Workshop handout: editing a 70-residue minibinder against ribosomal protein bS6

The target is small ribosomal subunit protein bS6 from Actinomycetota, a protein of the bacterial ribosome's small subunit. The surface the binder covers is a patch of strands flanked by loops. Its middle is mixed: greasy side chains lie beside several positively charged arginines, with one acidic residue nearby. A binder here has to satisfy both oil and charge.

Target sequence: MSRHYELVLMIDPEAADEARESLAGEVKSAIEQSGTLDHADNWGVRKMAYEIKRRNEADYRYFRFQGENELLTKLDHSLKIADGALRFRIFRVEADTPTGAPPVSERPSQVGDGRPERSDRGSRRRDD
Starting binder sequence: NRHKRRAQRILDELYDMIMAGGLSERDLERMERTLERLIARPENMTPDDFEYAELMLSFVRRRLAAIRAR

Folding the sequences together gives this model.
């Protein structure tokens, strides 16, 4: 049964512009091949709530689409192994759910300190 | 560790509810409160799960706004 979804994709902002666009394009193509793309939006580079792989920013891409479970499985598999995909999240929505536009920079996300970040590297990230 | 596993389990349960569909306004309000409580203690979550909770809260609030605007 086809359902409505949104996908938030967080891309490594230090990857080349063309690599970032290629990854976003692959997602768009997969959706168009097996579902229906309703909306795609480039939210741009934004601060993340926590550091991931030494990045505290990501290039955010948003997709609103319709599809069946097979499409979700394909997207999940592809994005888990894609170079440059720091994170992605897929949520089921209703057709009338407003498209997302979260201004990450305006959310006073409590990451535990307004302290100077510069700290380094640790193995705070994990990688499965 | 235990706190992080518990938070992860809660987030997985909320995600399952979202993906199943059919959430009422009351369901979403409960989810909003749960997510707000988790986010208030970021030390109890991995960085990945904290970001997950934030995105989920944004989603829940958009659904609530749509219901309330009707």

On the target, Val8, Met10 and Phe91 supply much of the greasy surface, Arg87 and Arg89 the positive charge, and Glu6 the negative charge. Loops around Tyr50 and Pro98 form the edges. The binder lays two helices on this patch. From helix 1, Tyr15, Ile18 and Met19 reach target Phe91. From helix 3, Asp48 and Glu51 pair with target arginines, Leu55 and Phe59 cover greasy ground, and Arg62 reaches target Glu6 and Pro98.

Every structure and every ranking here is computed, not measured: models generate the interfaces, and binding effects are predicted by scoring them. Whether any of these designs really binds is unknown. Each mutant is compared with the template, the best-ranked design so far.

1. What happens when two tyrosines change at once, in the mutant Tyr15Phe/Tyr52Ser? In the template, Tyr15 on helix 1 touches target Ile90 and Phe91, and its side chain hydrogen-bonds to the backbone of Ile90. Tyr52 on helix 3 lies against target Arg89 and Phe91.
Result: the mutant ranks worse in the prediction, and the template stays. Phe15 keeps only Phe91, and Ser52 just grazes Arg89. Phenylalanine has no hydroxyl for the hydrogen bond and serine is too small to replace a ring, so either loss may contribute; the pair cannot be separated.

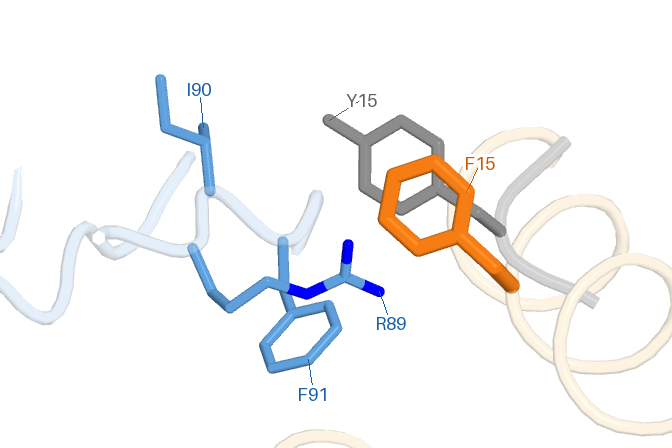
Close-up of Tyr15Phe beside target Arg89, Ile90 and Phe91, with the old side chain gray, the new one orange and the target's residues blue. Dashes in these pictures mark polar contacts in a single prediction; the text follows the consensus of the predictions, so the two can differ.

2. Does a larger greasy side chain help near the end of helix 3? The swap is Ala66Leu. Ala66 rests on target Pro98.
Result: the modelled interface deteriorates, and the template is kept. Leu66 touches Asp96 as well as Pro98, but the pose shifts, and binder Phe50 and Phe59 lose their contacts with target Ala49 and Phe91. The added bulk is perhaps what disturbs the fit.

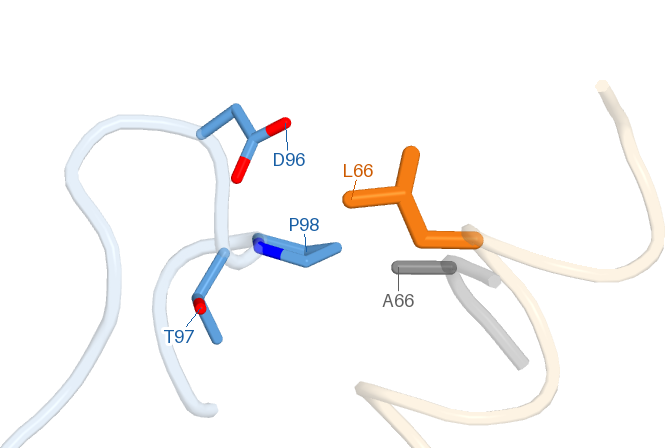
Close-up of Ala66Leu with target Asp96, Thr97 and Pro98.

3. Can an aromatic ring stand in for an acid in the middle of helix 3? The swap is Glu51Trp. Glu51 touches target Met10 and forms a salt bridge with Arg89.
Result: the mutant ranks about level with the template, which stays. Trp51 gives up the salt bridge but covers both Met10 and Arg89 and gains a hydrogen bond to Tyr60. The new contacts probably offset the lost charge pairing.

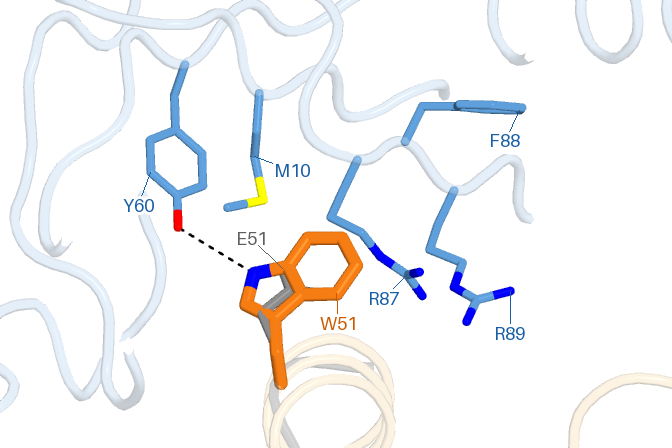
Close-up of Glu51Trp with target Met10, Tyr60, Arg87, Phe88 and Arg89.

4. What does one extra carbon do to an acid facing arginines? The swap is Asp48Glu, near the start of helix 3. Asp48 forms salt bridges with target Arg87 and Arg89, and its backbone hydrogen-bonds to Arg89.
Result: there is no clear change in predicted rank, so the template stays. Glu48 keeps both salt bridges and adds contact with Tyr50, while the backbone hydrogen bond goes. Nearby, Phe50 loses Ala49 and Tyr50, and Glu51 trades Met10 for Tyr50. Keeping the negative charge may explain why so much rearrangement costs so little.

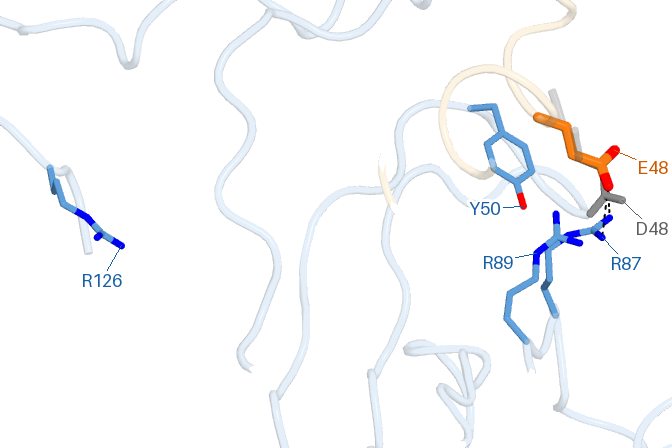
Close-up of Asp48Glu with target Tyr50, Arg87, Arg89 and Arg126.

5. Is there anything to gain from a position that touches nothing? The swap is Ser58Asp, on helix 3, where Ser58 has no steady contact with the target.
Result: the mutant matches the template in the prediction, and the template stays. Asp58 only brushes Gly100 and Ala101, while binder Arg62 now comes close to target Arg64, a meeting of like charges. With so little contact, a small effect is unsurprising.

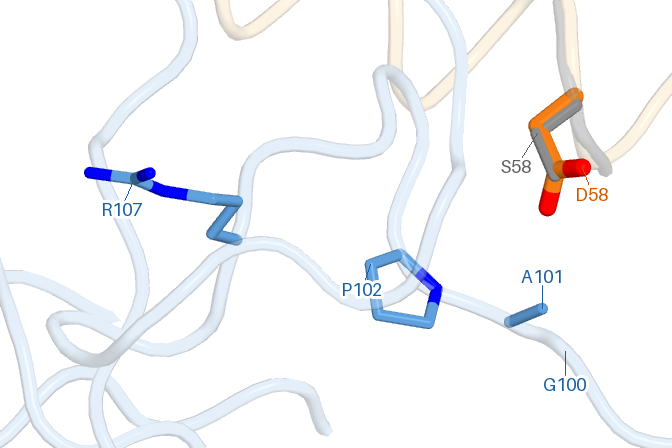
Close-up of Ser58Asp with target Gly100, Ala101, Pro102 and Arg107.

6. Does position 63 need its positive charge? The swap is Arg63Gln, on helix 3. Arg63 rests on target Thr97.
Result: the mutant ranks far better, and Gln63 joins the template. Gln63 hydrogen-bonds to Thr97 and touches Glu94, although the pose shifts and binder Phe59 lets go of Phe91. The likely reason is that the shorter, neutral but still polar side chain suits this loop better.

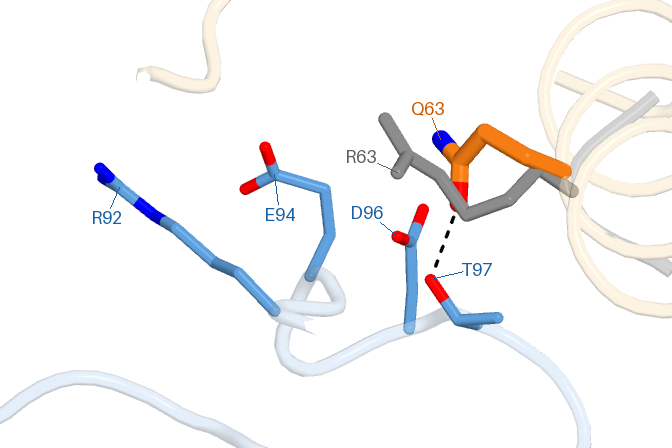
Close-up of Arg63Gln with target Arg92, Glu94, Asp96 and Thr97.

7. How much depends on the proline that opens helix 3? The mutant is Ile39Tyr/Pro47Val. Ile39, on helix 2, has no steady target contact; Pro47 sits against target Tyr50.
Result: the predicted rank hardly moves, and the template stays. Tyr39 still finds nothing to hold, and Val47 keeps the contact with Tyr50 despite a shifted pose. One greasy side chain replacing another at 47 may account for the even score, though the two swaps are not tested apart.

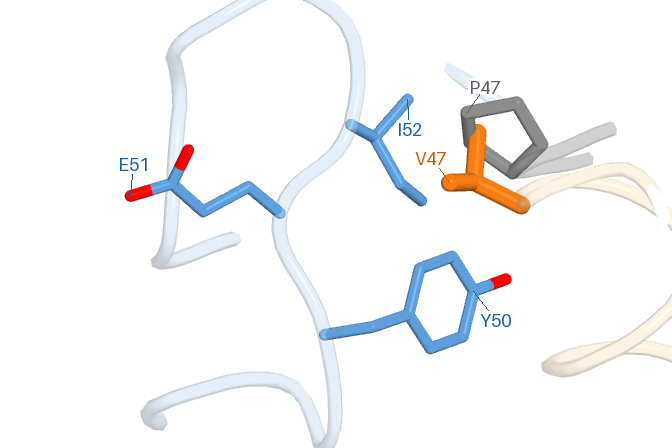
Close-up of Pro47Val with target Tyr50, Glu51 and Ile52.

8. What if the charge at position 62 is reversed? The swap is Arg62Asp. On helix 3, Arg62 forms a salt bridge with target Glu6, hydrogen-bonds to the backbone of Pro98, and touches Pro98 and Gly100.
Result: the mutant ranks far worse, and the template stays. Asp62 has no steady contact. The pose shifts; a backbone hydrogen bond from binder Gly22 to Glu94 and a Phe59 contact with Phe91 appear, while Met56 loses Phe91. An acid cannot form a salt bridge with acidic Glu6, which probably matters most.

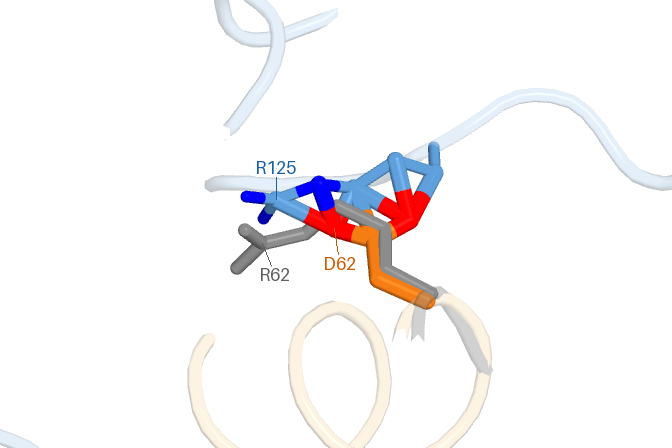
Close-up of Arg62Asp, with the old binder laid onto the new pose and target Arg125 drawn.

9. Does a longer acid at 62 fare differently when its neighbour also changes? The mutant is Arg61Met/Arg62Glu. Arg61 has no steady target contact; Arg62 holds Glu6, Pro98 and Gly100 as before.
Result: the modelled interface deteriorates badly, and the template is kept. The model does not place this mutant reliably, so there are no new contacts to interpret. Glutamate facing target Glu6 is a plausible problem, but Arg61Met cannot be excluded as a contributor.

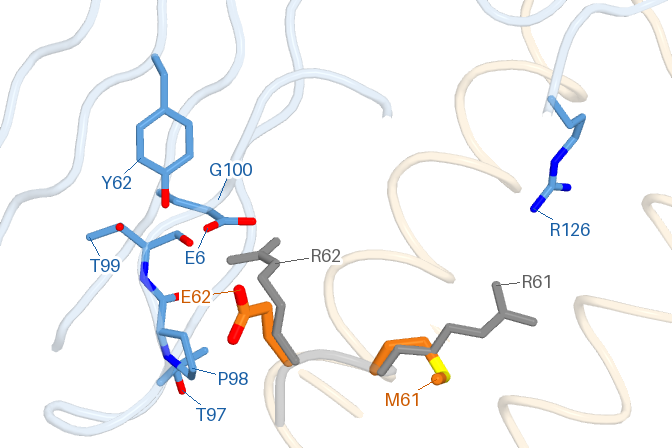
Close-up of Arg62Glu and Arg61Met, with the variant laid onto the earlier design's pose and target Glu6, Tyr62, Thr97, Pro98, Thr99, Gly100 and Arg126 drawn.

10. Does Asp48Glu behave the same way now that Gln63 is in the template? Here Asp48 touches target Arg87 and forms a salt bridge with it.
Result: this time the mutant ranks worse, and the template stays. Glu48 has the same contact and the same salt bridge, so the contacts do not explain the drop. What the pair of tests does show is that a swap's predicted effect can depend on the rest of the design.

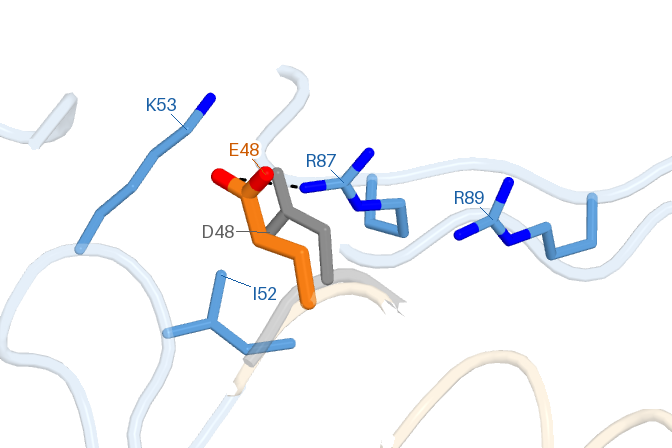
Close-up of Asp48Glu with target Ile52, Lys53, Arg87 and Arg89.

11. Can a ring with a hydroxyl improve on leucine at the centre of helix 3? The swap is Leu55Tyr. Leu55 sits against target Arg89 and Phe91.
Result: the mutant ranks far worse, and the template stays. On paper Tyr55 gains: it hydrogen-bonds to Glu6 and touches Val8, Arg89 and Phe91, and Phe59 regains Phe91. The contacts therefore do not explain the fall. Tyrosine's greater size, in a position where the pose shifts to take it, is one possible cause.

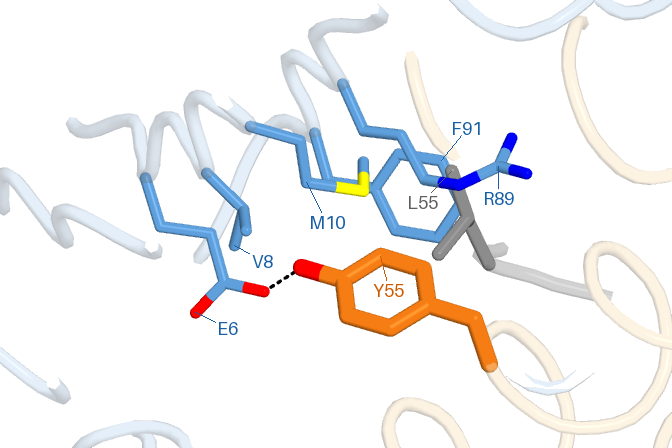
Close-up of Leu55Tyr with target Glu6, Val8, Met10, Arg89 and Phe91.

12. Can an uncharged ring do the work of Arg62? The swap is Arg62Tyr, replacing the side chain that bridges to target Glu6 and bonds to the Pro98 backbone.
Result: the predicted rank drops a long way, and the template stays. Tyr62 holds the loop well, touching Thr97, Pro98 and Gly100 and hydrogen-bonding to the backbone of Pro98, Thr99 and Gly100. Other contacts appear too, from Gly22, Glu51 and Phe59. What is missing is the salt bridge with Glu6, which neutral tyrosine cannot form, and that is the likely cost.

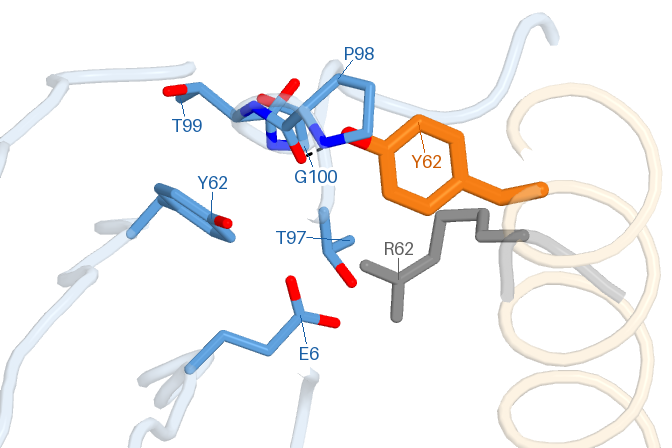
Close-up of Arg62Tyr with target Glu6, Tyr62, Thr97, Pro98, Thr99 and Gly100.

13. What do two neighbouring swaps do at the start of helix 3? The mutant is Asp48Glu/Phe50Met. Asp48 touches and pairs with target Arg87; Phe50 lies on Tyr50.
Result: the mutant ranks worse, leaving the template in place. Glu48 touches Ile52 and Arg87 but no longer forms the salt bridge, while Met50 keeps Tyr50. Losing the charge pairing may hurt, yet Asp48Glu alone already ranks worse on this template, so the share due to Met50 is unknown.

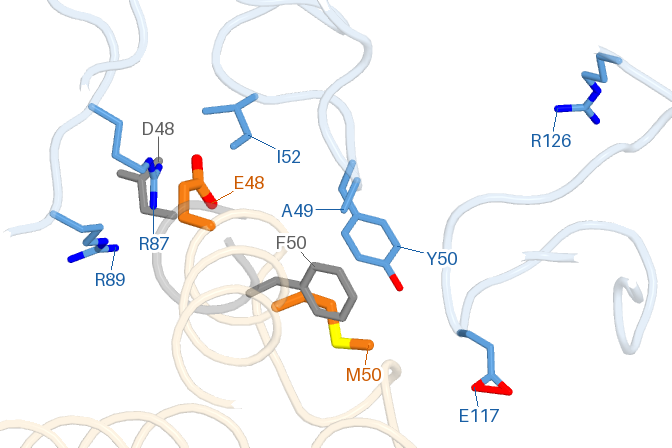
Close-up of Asp48Glu and Phe50Met with target Ala49, Tyr50, Ile52, Arg87, Arg89, Glu117 and Arg126.

14. Does tyrosine suit position 51? The mutant is Ile39Val/Glu51Tyr. Ile39 makes no steady target contact, and Glu51 now hydrogen-bonds to target Tyr60.
Result: the modelled interface deteriorates, and the template stays. Val39 still touches nothing. Tyr51 lies against Met10, Tyr60 and Arg87, and Phe59 gains Arg92, but the hydrogen bond to Tyr60 is gone. That loss may count, since Trp51, which ranked level on the starting design, had such a bond; the paired swap leaves this uncertain.

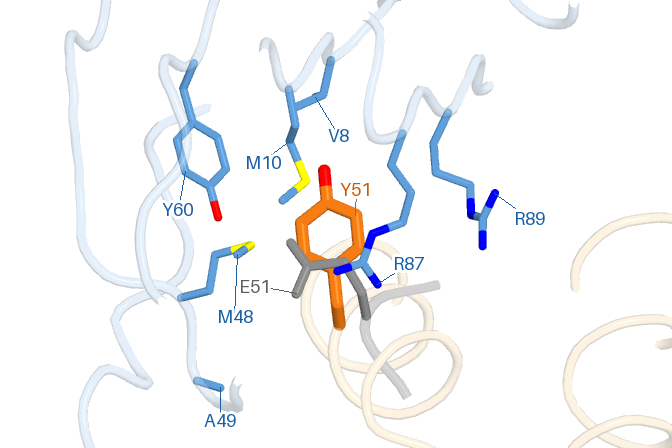
Close-up of Glu51Tyr with target Val8, Met10, Met48, Ala49, Tyr60, Arg87 and Arg89.

15. Is any positive charge enough at 62? The swap is Arg62Lys, which keeps the charge but changes the group that carries it.
Result: the mutant ranks far worse, and the template is retained. Lys62 still forms the salt bridge with target Glu6 and touches Gly100, but it loses both the contact with Pro98 and the hydrogen bond to its backbone. Phe59 gains Phe91, without rescuing the rank. Charge alone, it seems, does not replace arginine's wider hydrogen-bonding ability.

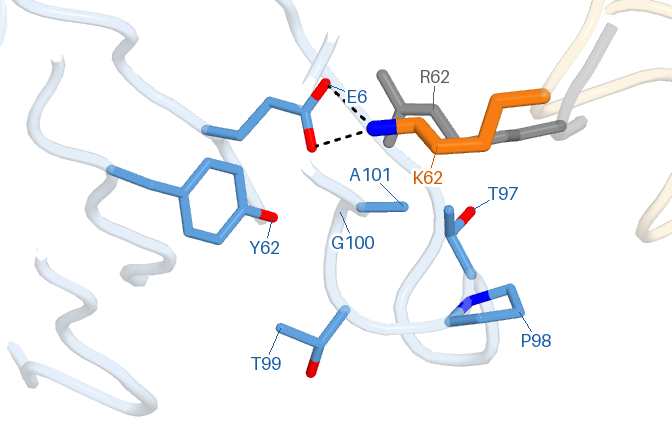
Close-up of Arg62Lys with target Glu6, Tyr62, Thr97, Pro98, Thr99, Gly100 and Ala101.

16. Does the acid at position 54 matter? The swap is Glu54Gln, on helix 3, where Glu54 touches target Ala49.
Result: the mutant ranks worse, so the template stays. The pose shifts, and Gln54 only skims Ala49 and Ser105. Removing a negative charge from a binder that faces an arginine-rich surface is a plausible cost.

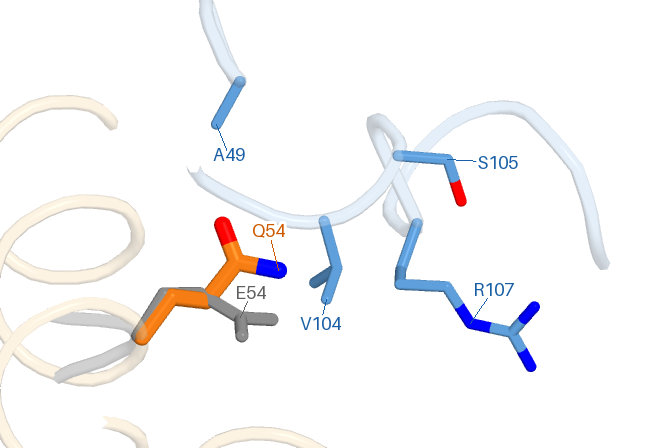
Close-up of Glu54Gln, with the old binder laid onto the new pose and target Ala49, Val104, Ser105 and Arg107 drawn.

17. What if helix 3 loses its opening proline and a ring together? The mutant is Pro47Gly/Tyr52Leu. Pro47 sits against target Tyr50, and Tyr52 against Arg89 and Phe91.
Result: the modelled interface improves, and both swaps enter the template. Gly47 merely skirts Ala49 and Tyr50, whereas Leu52 still covers Arg89 and Phe91. Leucine's greasy side chain probably suits Phe91, but the gain belongs to the pair, since neither swap is tested alone.

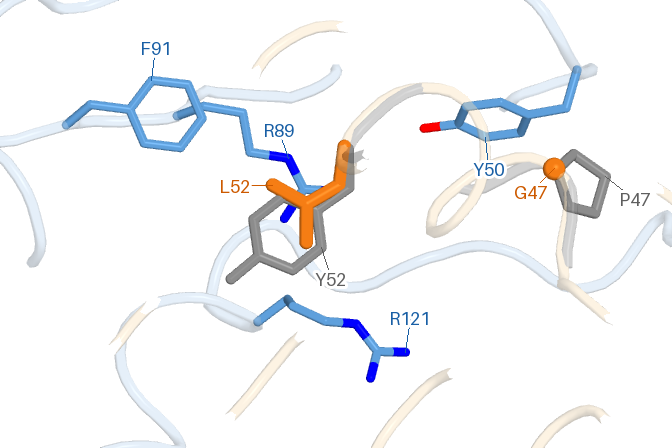
Close-up of Tyr52Leu and Pro47Gly, with the old binder laid onto the new pose and target Tyr50, Arg89, Phe91 and Arg121 drawn.

18. Does position 50 need an aromatic ring? The swap is Phe50Leu, on helix 3. In the current template Phe50 only grazes target Ala49.
Result: the predicted rank is essentially unchanged, and the template stays. Leu50 makes a fuller contact with Ala49, though the pose shifts. Since the ring was doing little here, its loss probably costs little.

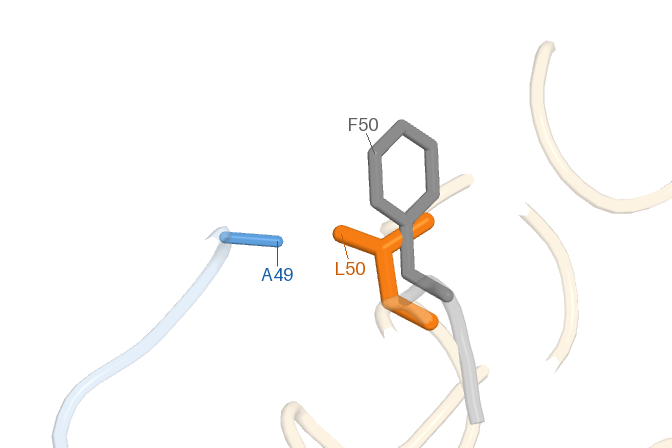
Close-up of Phe50Leu with target Ala49.

The best-ranked design carries Arg63Gln, Pro47Gly and Tyr52Leu, and is predicted to rank far better than the start.

Final binder sequence: NRHKRRAQRILDELYDMIMAGGLSERDLERMERTLERLIARPENMTGDDFELAELMLSFVRRQLAAIRAR

Its interface is modelled with confidence. Asp48 forms salt bridges with target Arg87, Arg89 and Arg121, Glu54 with Arg107, and Asp12 with Arg125. Leu52 and Leu55 cover Arg89 and Phe91, Arg62 holds Glu6 and the Pro98 backbone, and Gln63 hydrogen-bonds to Thr97.

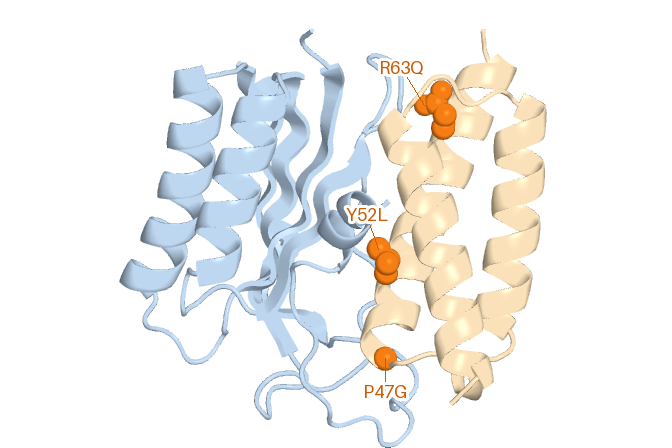
The whole final complex, target pale blue and binder pale orange, with the side chains that differ from the start as orange spheres.

What does this target want from a binder? The predictions favor arginine at 62 above all. Asp, Tyr and Lys each rank far worse there, as does Glu when paired with Arg61Met. The likely need is for both the salt bridge with target Glu6 and the bond to the Pro98 backbone: Tyr keeps only the second, Lys only the first. At 63, a neutral polar glutamine is strongly favored over arginine.

Facing target Phe91 and Arg89, greasy side chains look best. Leucine is favored at 55, where tyrosine fares much worse. Leucine at 52 belongs to an improved pair and serine there to a worsened one, so that lesson is softer. Tyr15 also seems worth keeping for its bond to the Ile90 backbone, though it is tested only alongside Tyr52Ser.

Toward the target's arginines, the predictions favor acids: aspartate at 48, where glutamate ranks level at first and worse once Gln63 is present, and glutamate at 54 rather than glutamine. Position 51 is less strict, since Trp is tolerated on the starting design, while Tyr paired with Ile39Val ranks worse.

Some places are forgiving. Leucine passes at 50, aspartate passes at 58, and 47 accepts valine or glycine within paired mutants. Position 66 seems to prefer small alanine to leucine. Ile18, Met19, Met56 and Phe59 touch the greasy surface too but are never changed, so their importance remains untested.

The things to avoid, then, are an acid facing target Glu6, extra bulk at 55 or 66, and the loss of negative charge at 54. It is also unwise to judge by contacts alone: Tyr55 and Tyr62 both gain plausible ones and still rank far worse.